Designing an antibody against rat mannose-binding protein C

An arginine on a loop of the C-type lectin domain of rat mannose-binding protein C met both chains of the starting antibody Fv. Beside it lay a valine and another arginine, with a helix and a loop bearing lysine and aspartate nearby. All structures and binding outcomes described here were computed, not measured.

Target sequence: NVGKKYFMSSVRRMPLNRAKALCSELQGTVATPRNAEENRAIQNVAKDVAFLGITDQRTENVFEDLTGNRVRYTNWNEGEPNNVGSGENCVVLLTNGKWNDVPCSDSFLVVCE

Starting antibody: VH: DVQLQESGPSLVKPSQTLSLTCSVTGDSITSDIWSWIRKFPGNRLEYMGYVFMSGNVYYNPSLKSRISITRDTSKNQYYLDLNSVTTEDTATYYCANVDYEYWGQGTLVTVSA VL: DIVLTQSPATLSVTPGNSVSLSCRASQSVSDFLHWYQQKSHESPRLLIKYATQLESGIPSRFSGSGSGTDFTLSINSVETEDFGMYFCQQVLTHPVTFGGGTKLEIK

Backbone model:
């Protein structure tokens, strides 16, 4: 499995800042799916709504991974992102595999890669 | 206060299905993650699986082909079915929430001919 | 699976003395580790959550420490009601796993 990512889901929900700290402590990062295969793998391990390592915190409506690079692969749910006027938005993977924007202070499961 | 109560048969024959019910009062089963745990003779605890708020389930891989966890939100109950039991499935079975703050009192199930 | 190894398997102590129980994880679980007490014929009782947080209603003689892979449950001045089994549990990731237990008994 050279070149494959390994995903691990938390049992507990937490806000994004806690999620980033946890994954960093485990020598990884909050998972960012780069293609549909990875999106499905994250969906399969999470079992419920989970954070993705994607935000528009730096520039509203410009979604970047946690290293600041604009994401190329997206899988937004119908009508998403729909956060108008918000200062910061986080992204979650829904149970159907689609993405939603959410407040970063809300608590969700976390998948580390 | 949240209370959990296991119910079901205390004796099951080999090759049959062990079926247990956990009745929850004081909280909605859609507001937490609920689990089944068993304790073997000799004090070994084994996590069997749980049902998420979404209704999705996770099963311990050692049991995956034999276990089913379901719920009935209108009765505020969740259920364990363990197929094709053997004497090695003799244990005290507990229901608990994922934080394990609330445990049922446990029910001993003996698998014997 | 994350394996939790508890030591010692049995710990004999005279009431009034202090003890420490060890739990070692096969890989880091951060602070996602809980400690339970289980007396004969009872359900497990949560003592410490998230490695260091004393559960409401648990006497202050109990405390937890550690993070990552090495965790300790300490009981200052053991009382006669403290004898029984003690389990650690990791709640970081699936499947949730338990340690094999430490039996605390009267010396």
């Amino acid at each position: 499995n050279v070149g494959k990512k390994y995903f691990m889901s938390s049992v507990r929900r937490m806000p994004l800042n806690r999620a980033k700290a946890l994954c960093s402590e485990l020598q990884g990062t909050v998972a960012t799916p780069r293609n549909a295969e990875e999106n499905r793998a994250i969906q399969n391990v999470a079992k419920d709504v989970a954070f993705l390592g994607i935000t528009d915190q730096r520039t509203e409506n410009v979604f970047e991974d946690l290293t600041g690079n604009r994401v190329r692969y997206t899988n937004w749910n119908e009508g998403e992102p729909n956060n108008v006027g918000s200062g910061e938005n986080c992204v979650v993977l829904l149970t159907n595999g689609k993405w939603n924007d959410v407040p970063c202070s809300d608590s969700f499961l976390v998948v580390c890669e | 206060d949240v209370q959990l109560q296991e119910s079901g048969p205390s004796l099951v024959k080999p090759s049959q299905t062990l079926s247990l019910t956990c009745s929850v009062t004081g909280d909605s089963i859609t507001s937490d993650i609920w689990s089944w745990i068993r304790k073997f003779p000799g004090n070994r605890l084994e996590y069997m699986g749980y049902v998420f708020m979404s209704g999705n389930v996770y099963y311990n891989p050692s049991l995956k082909s034999r276990i089913s966890i379901t719920r009935d939100t209108s009765k505020n109950q969740y259920y364990l079915d363990l197929n094709s039991v053997t004497t090695e499935d003799t244990a005290t079975y507990y229901c608990a929430n994922v934080d394990y703050e609330y445990w049922g009192q446990g029910t001993l199930v003996t698998v014997s001919a | 699976d994350i394996v939790l190894t508890q030591s010692p398997a049995t710990l004999s102590v005279t009431p009034g003395n202090s003890v420490s129980l060890s739990c070692r994880a096969s890989q880091s679980v951060s602070d996602f580790l809980h400690w339970y007490q289980q007396k004969s014929h009872e359900s497990p009782r949560l003592l410490i959550k998230y490695a260091t947080q004393l559960e409401s209603g648990i006497p202050s003689r109990f405390s937890g420490s550690g993070s990552g892979t090495d965790f300790t449950l300490s009981i200052n001045s053991v009382e006669t009601e403290d004898f029984g089994m003690y389990f650690c549990q990791q709640v970081l990731t699936h499947p949730v796993t338990f340690g094999g237990g430490t039996k605390l008994e009267i010396k």

Antibody residues are labelled heavy or light, and all others belong to the target. Numbering runs sequentially along each chain and follows no antibody convention.

Carrying heavy D99E and light L92D, the antibody was predicted to bind far less readily. Heavy Asp99 in CDR-H3 had formed a salt bridge with Arg12, while light Leu92 in CDR-L3 had touched Leu22 and Leu26 and shared a backbone hydrogen bond with Val11. No reliable pose emerged. A carboxylate beside two leucines was a plausible cost, but neither mutation was tested alone.

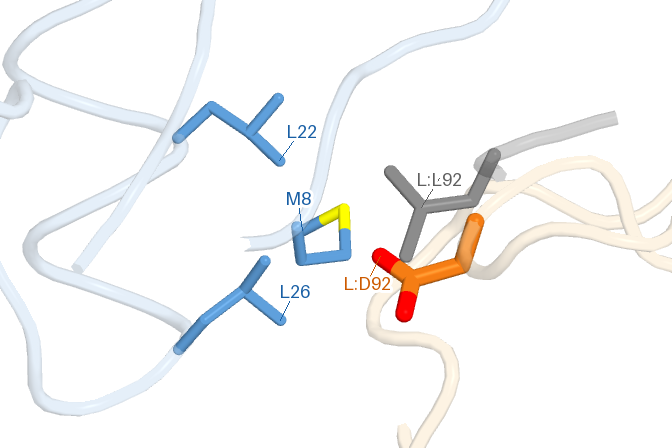
Light L92D is laid onto the earlier pose near Met8, Leu22 and Leu26, with the old side chain gray, the new orange and target residues blue. Only one of the repeated predictions is pictured each time, with dashes for its possible hydrogen bonds; a bond that most other predictions lack is treated as absent in the text.

With light V96E in CDR-L3, the modelled association seemed to hold. The valine had rested against Val11, whereas the glutamate formed a salt bridge with Arg12. The pose shifted and heavy Asp99 lost its own bridge to Arg12, so gains and losses may have cancelled. The starting design remained the running best.

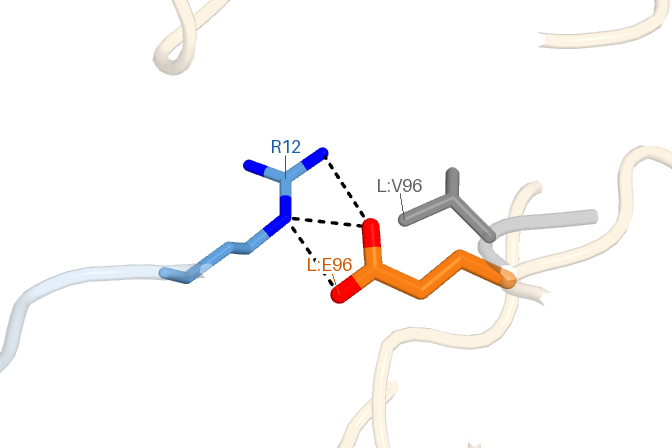
Light V96E is shown beside Arg12, with the old antibody laid onto the new pose.

The light F32Y variant showed far poorer predicted binding. This CDR-L1 phenylalanine had nestled against Met14 and Leu22, and the variant could not be placed with confidence. Tyrosine adds only a hydroxyl, which suggested little room for a polar group there.

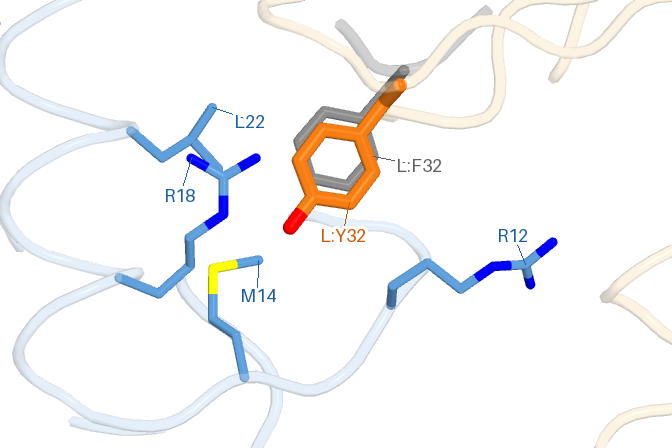
Light F32Y is shown among Arg12, Met14, Arg18 and Leu22.

Given heavy F52Y and light L92K, the antibody was expected to bind much less readily. Heavy Phe52 in CDR-H2 had lain against Lys47, Asp48 and Leu109, and light Leu92 against the helix leucines. Both replacements made a hydrophobic contact more polar, but their effects could not be separated, and no dependable pose was found.

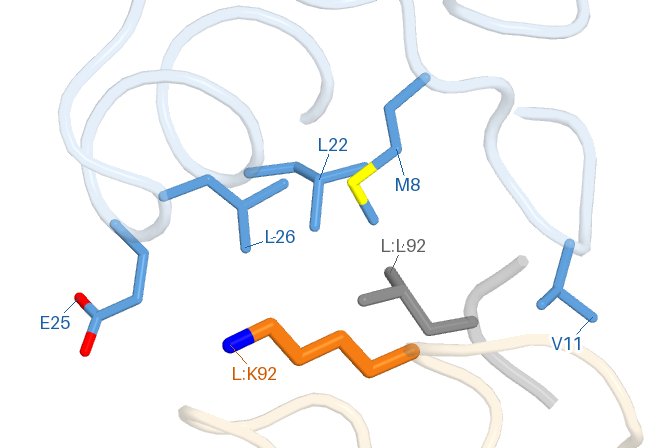
Light L92K appears with Met8, Val11, Leu22, Glu25 and Leu26.

With heavy F52H and heavy S54R, the computed association seemed to deteriorate sharply. Heavy Ser54 had hydrogen-bonded to Asp48 and the backbone of Lys47, the loop that heavy Phe52 covered. A bulky arginine might have crowded that loop, and histidine offers less hydrophobic surface, but the pose was too uncertain to tell. No mutation had yet been kept.

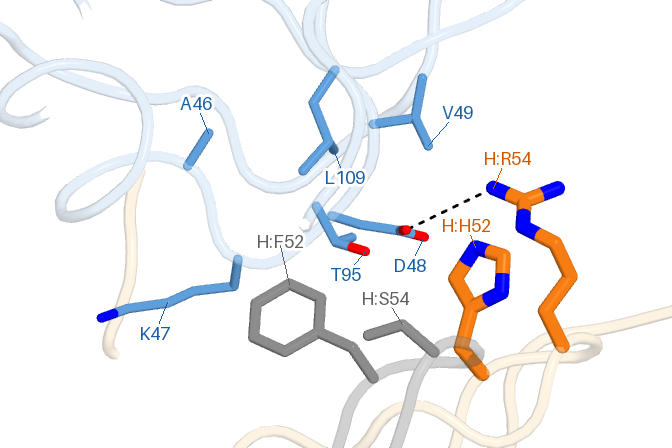
Heavy F52H and S54R appear near Lys47, Asp48, Thr95 and Leu109.

The variant with heavy M53P and light S30A showed better predicted binding and became the running best. In CDR-H2, the methionine had touched Arg13, while the proline sat against Asp48. In CDR-L1, the alanine replaced a hydrogen bond to Glu25 with simple packing. Heavy Ser31, Asp32 and Ile33 now engaged the target's Arg13, perhaps outweighing losses that included the heavy Asp99 bridge to Arg12. Either mutation could have been responsible.

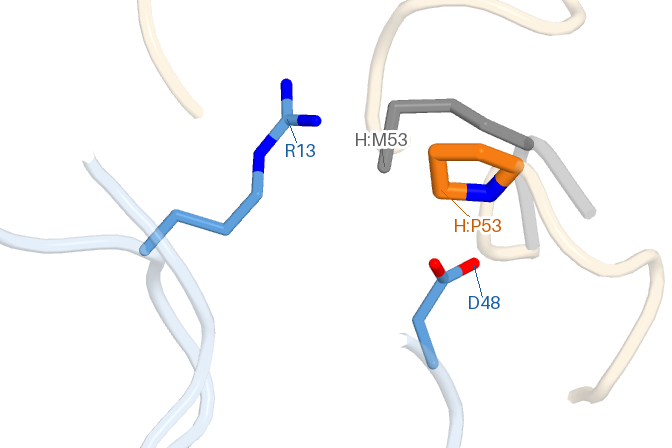
Heavy M53P is shown with Arg13 and Asp48.

Bearing heavy D32S, the antibody was predicted to bind about as before. The CDR-H1 aspartate had formed a salt bridge with Arg13, which the serine only grazed, so that bridge apparently contributed little. The mutation was not kept.

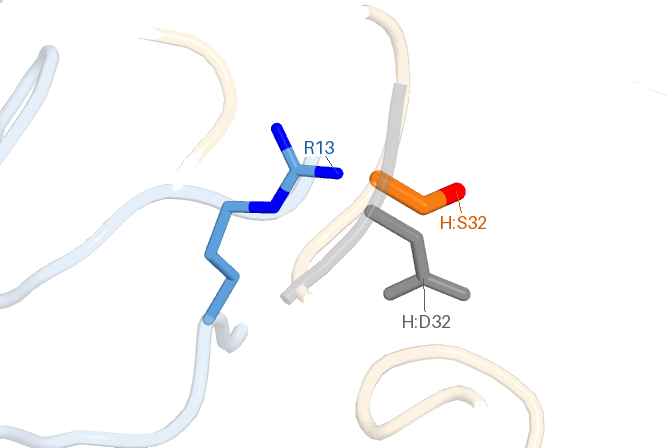
Heavy D32S is shown beside Arg13.

With light V96E added to this running best, the modelled association seemed to deteriorate. The valine had hardly reached Val11, and the glutamate again paired with Arg12. However, heavy Ser31 lost its hydrogen bond to Arg13 and heavy Ser54 its bonds to Asp48, which may have cost more than the bridge returned. The valine stayed.

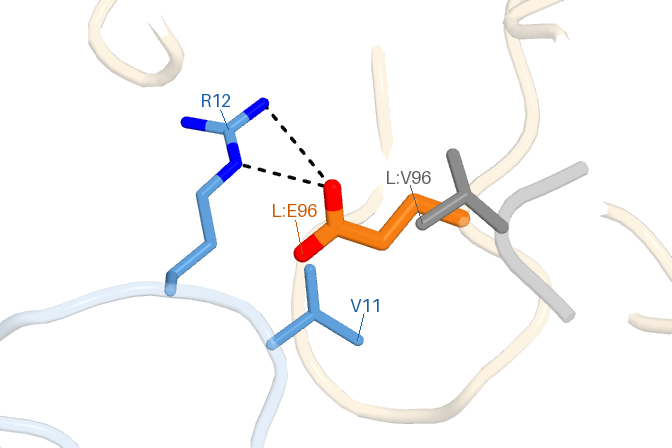
Light V96E appears with Val11 and Arg12.

The light H94Q variant showed better computed binding and became the running best. Histidine and glutamine both lay against Val11 from CDR-L3, so the direct contact did not explain the gain. Heavy Tyr58 now also reached Val11, hinting at a closer fit around that residue.

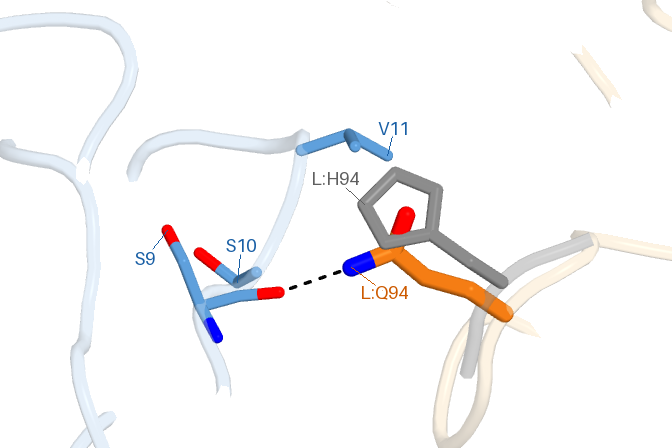
Light H94Q is shown near Ser9, Ser10 and Val11.

Carrying light V29I, the antibody was expected to bind much as before. Both side chains merely brushed Glu25 from CDR-L1, so the extra carbon seemingly found nothing to do. The running best was unchanged.

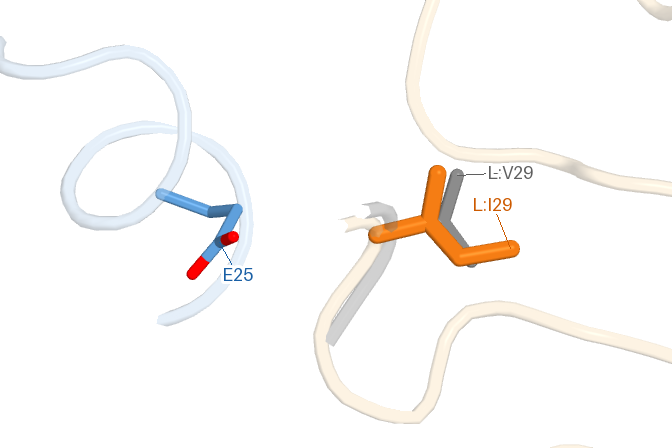
Light V29I is shown near Glu25.

With light V96E placed alongside light Gln94, the predicted association seemed to improve, and this design became the running best. The valine had scarcely met Arg12, whereas the glutamate lay against Val11 and Arg12 and formed a salt bridge with the latter. Heavy Tyr58 gained contact with Lys47, and the earlier hydrogen-bond losses did not recur. Only light H94Q distinguished this background from the previous attempt, so the glutamate's value depended on its neighbour.

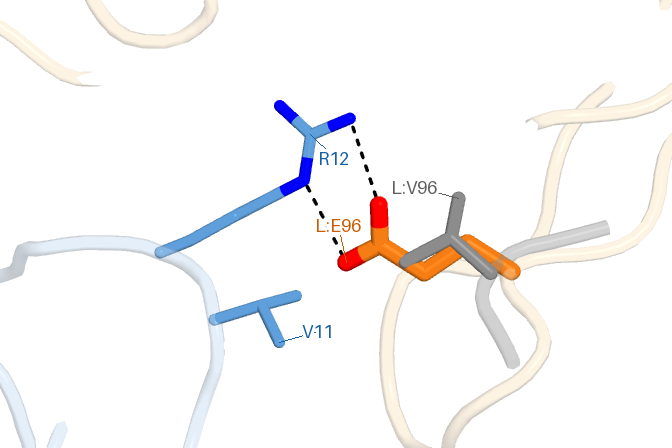
Light V96E is drawn with Val11 and Arg12.

The heavy Y58S variant showed far poorer modelled binding and was discarded. The CDR-H2 tyrosine had spanned Val11 and Lys47, and serine hardly reached either. Heavy-chain contacts with Arg12 also disappeared, including a salt bridge from heavy Glu101, suggesting that the ring helped position the wider interface.

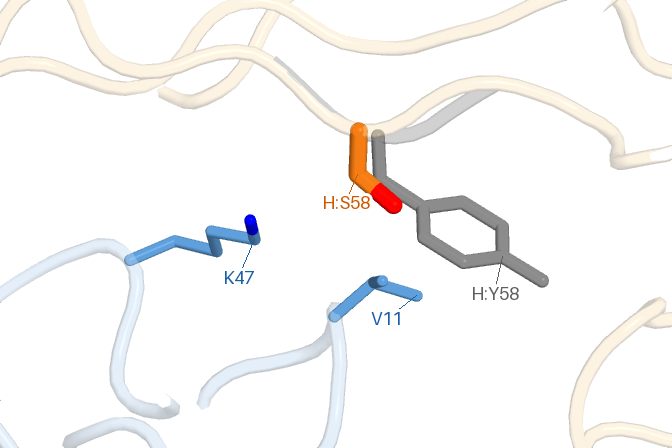
Heavy Y58S is shown with Val11 and Lys47.

Given heavy P53T, the antibody was predicted to bind less readily. Threonine hydrogen-bonded to Asp48 where proline had simply leaned on it, but heavy Ser54 lost a bond to Asp48 and heavy Ser31 its bond to Arg13. Proline, which was retained, restricts the backbone and may have shaped this loop better than threonine or the original methionine.

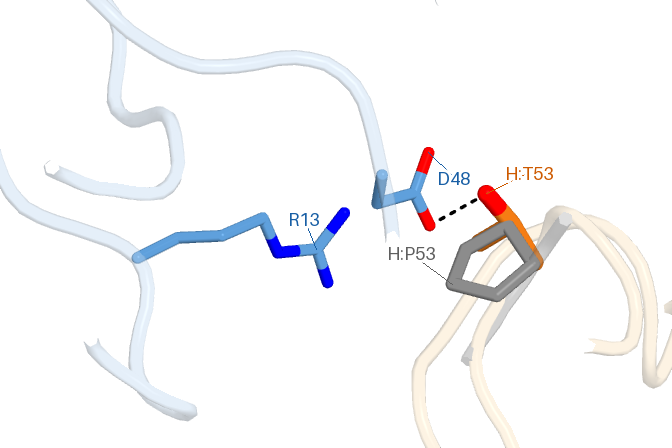
Heavy P53T appears with Arg13 and Asp48.

With light F32Q, the computed association seemed to deteriorate greatly, and the mutation was dropped. The phenylalanine had by now covered Arg18, Ala21 and Leu22 on the helix, while glutamine kept only Leu22. Together with the tyrosine result, this suggested a preference for a wholly nonpolar ring.

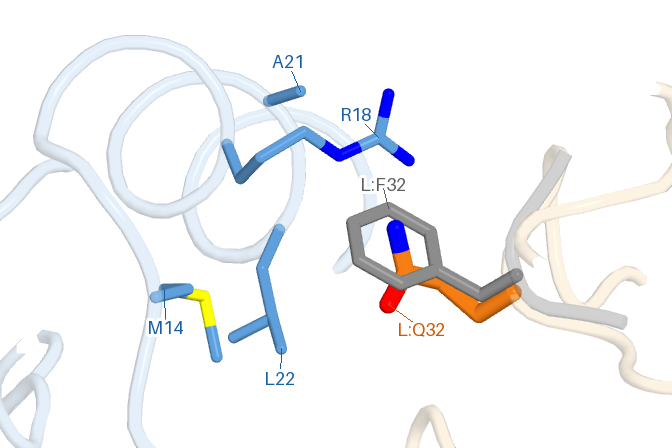
Light F32Q is shown among Met14, Arg18, Ala21 and Leu22.

The heavy F52Y variant showed poorer predicted binding and was set aside. Tyrosine kept the ring's contacts with Lys47, Asp48 and Leu109, and exchanged packing against Val11 for a hydrogen bond to its backbone. Heavy Tyr58 lost both Val11 and Lys47, so accommodating the hydroxyl may have displaced a valuable neighbour.

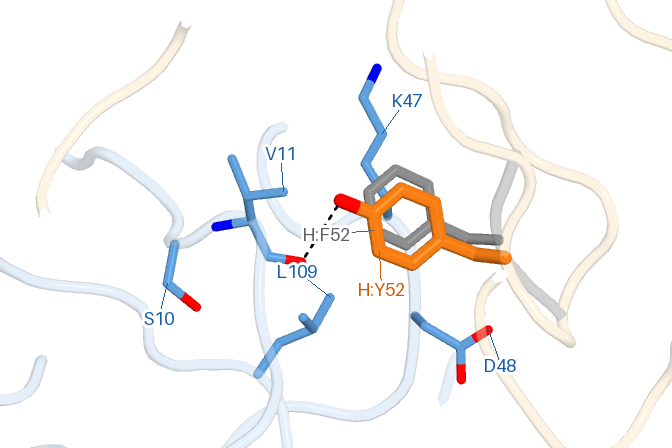
Heavy F52Y appears with Ser10, Val11, Lys47, Asp48 and Leu109.

Bearing heavy Y50W and heavy S54T in CDR-H2, the antibody was expected to bind far less readily. Tryptophan touched Val11 as tyrosine had. Threonine kept the bond to the Lys47 backbone but pressed against Asp48 and Thr95, giving up serine's hydrogen bonds to Asp48. Its extra methyl group may have crowded the loop, although the tryptophan could also have contributed. Neither was kept.

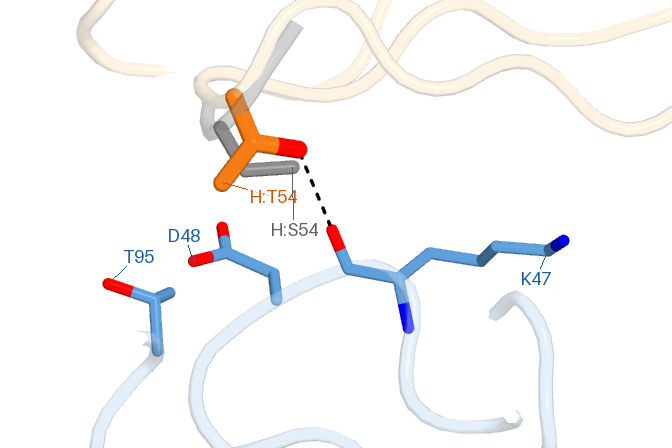
Heavy S54T is shown with Lys47, Asp48 and Thr95.

With light A30S, the modelled association seemed to deteriorate severely, so alanine stayed. The restored serine lay against Glu25 as alanine had, without recovering its original hydrogen bond. Farther away, heavy Ser31 lost Arg13, heavy Tyr47 lost Arg12 and heavy Tyr58 lost Lys47. This reversal showed that the alanine mattered in this background, though the local contact did not explain so large an effect.

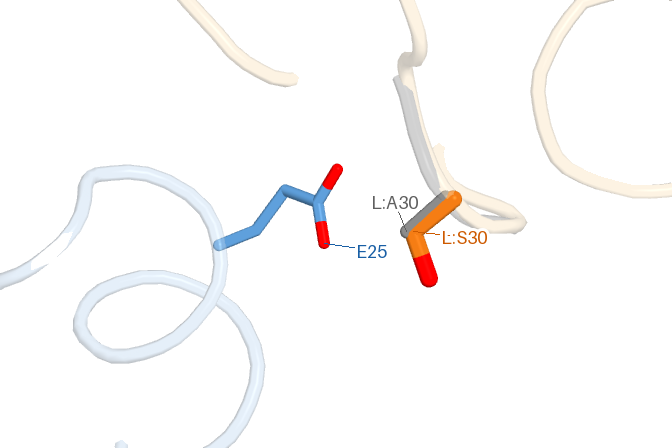
Light A30S is shown beside Glu25.

The best design overall combined heavy M53P with light S30A, H94Q and V96E. It was predicted to bind far better than the starting antibody, and its interface was modelled with confidence.

Final antibody: VH: DVQLQESGPSLVKPSQTLSLTCSVTGDSITSDIWSWIRKFPGNRLEYMGYVFPSGNVYYNPSLKSRISITRDTSKNQYYLDLNSVTTEDTATYYCANVDYEYWGQGTLVTVSA VL: DIVLTQSPATLSVTPGNSVSLSCRASQSVADFLHWYQQKSHESPRLLIKYATQLESGIPSRFSGSGSGTDFTLSINSVETEDFGMYFCQQVLTQPETFGGGTKLEIK

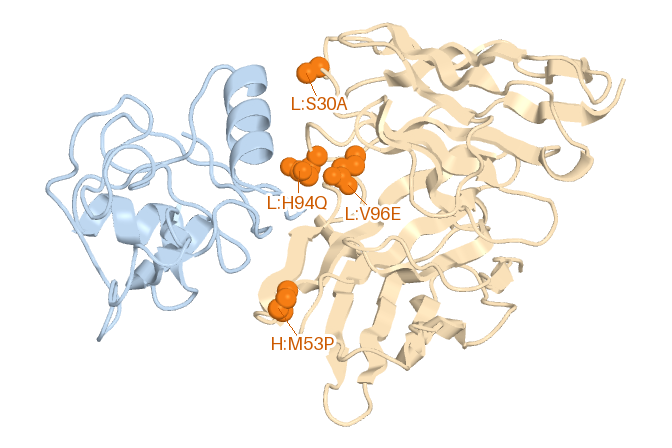
The whole final complex is shown with the target pale blue, the antibody pale orange and the side chains that differ from the start as orange spheres.

The predictions favored an antibody that surrounded the target's Val11 and Arg12. Val11 was enclosed by the rings of heavy Tyr50, Phe52 and Tyr58, together with light Gln94. Arg12 paired with the carboxylates of heavy Glu101 and light Glu96, the latter helping only once light Gln94 was present. Arg13 was held by heavy Ser31, Ile33 and Asp99. At the target's Lys47 and Asp48, the preferred partners were a rigid proline at heavy 53 and a small hydrogen-bonding serine at heavy 54. Along the helix, the predictions favored nonpolar side chains: alanine at light 30, phenylalanine at light 32 and probably leucine at light 92, where charged replacements were tried only alongside other mutations.

They disfavored adding a hydroxyl at light 30, light 32 or heavy 52, and removing the ring at light 32 or heavy 58. A new hydrogen bond or salt bridge tended to improve predicted binding only when the surrounding contacts survived it.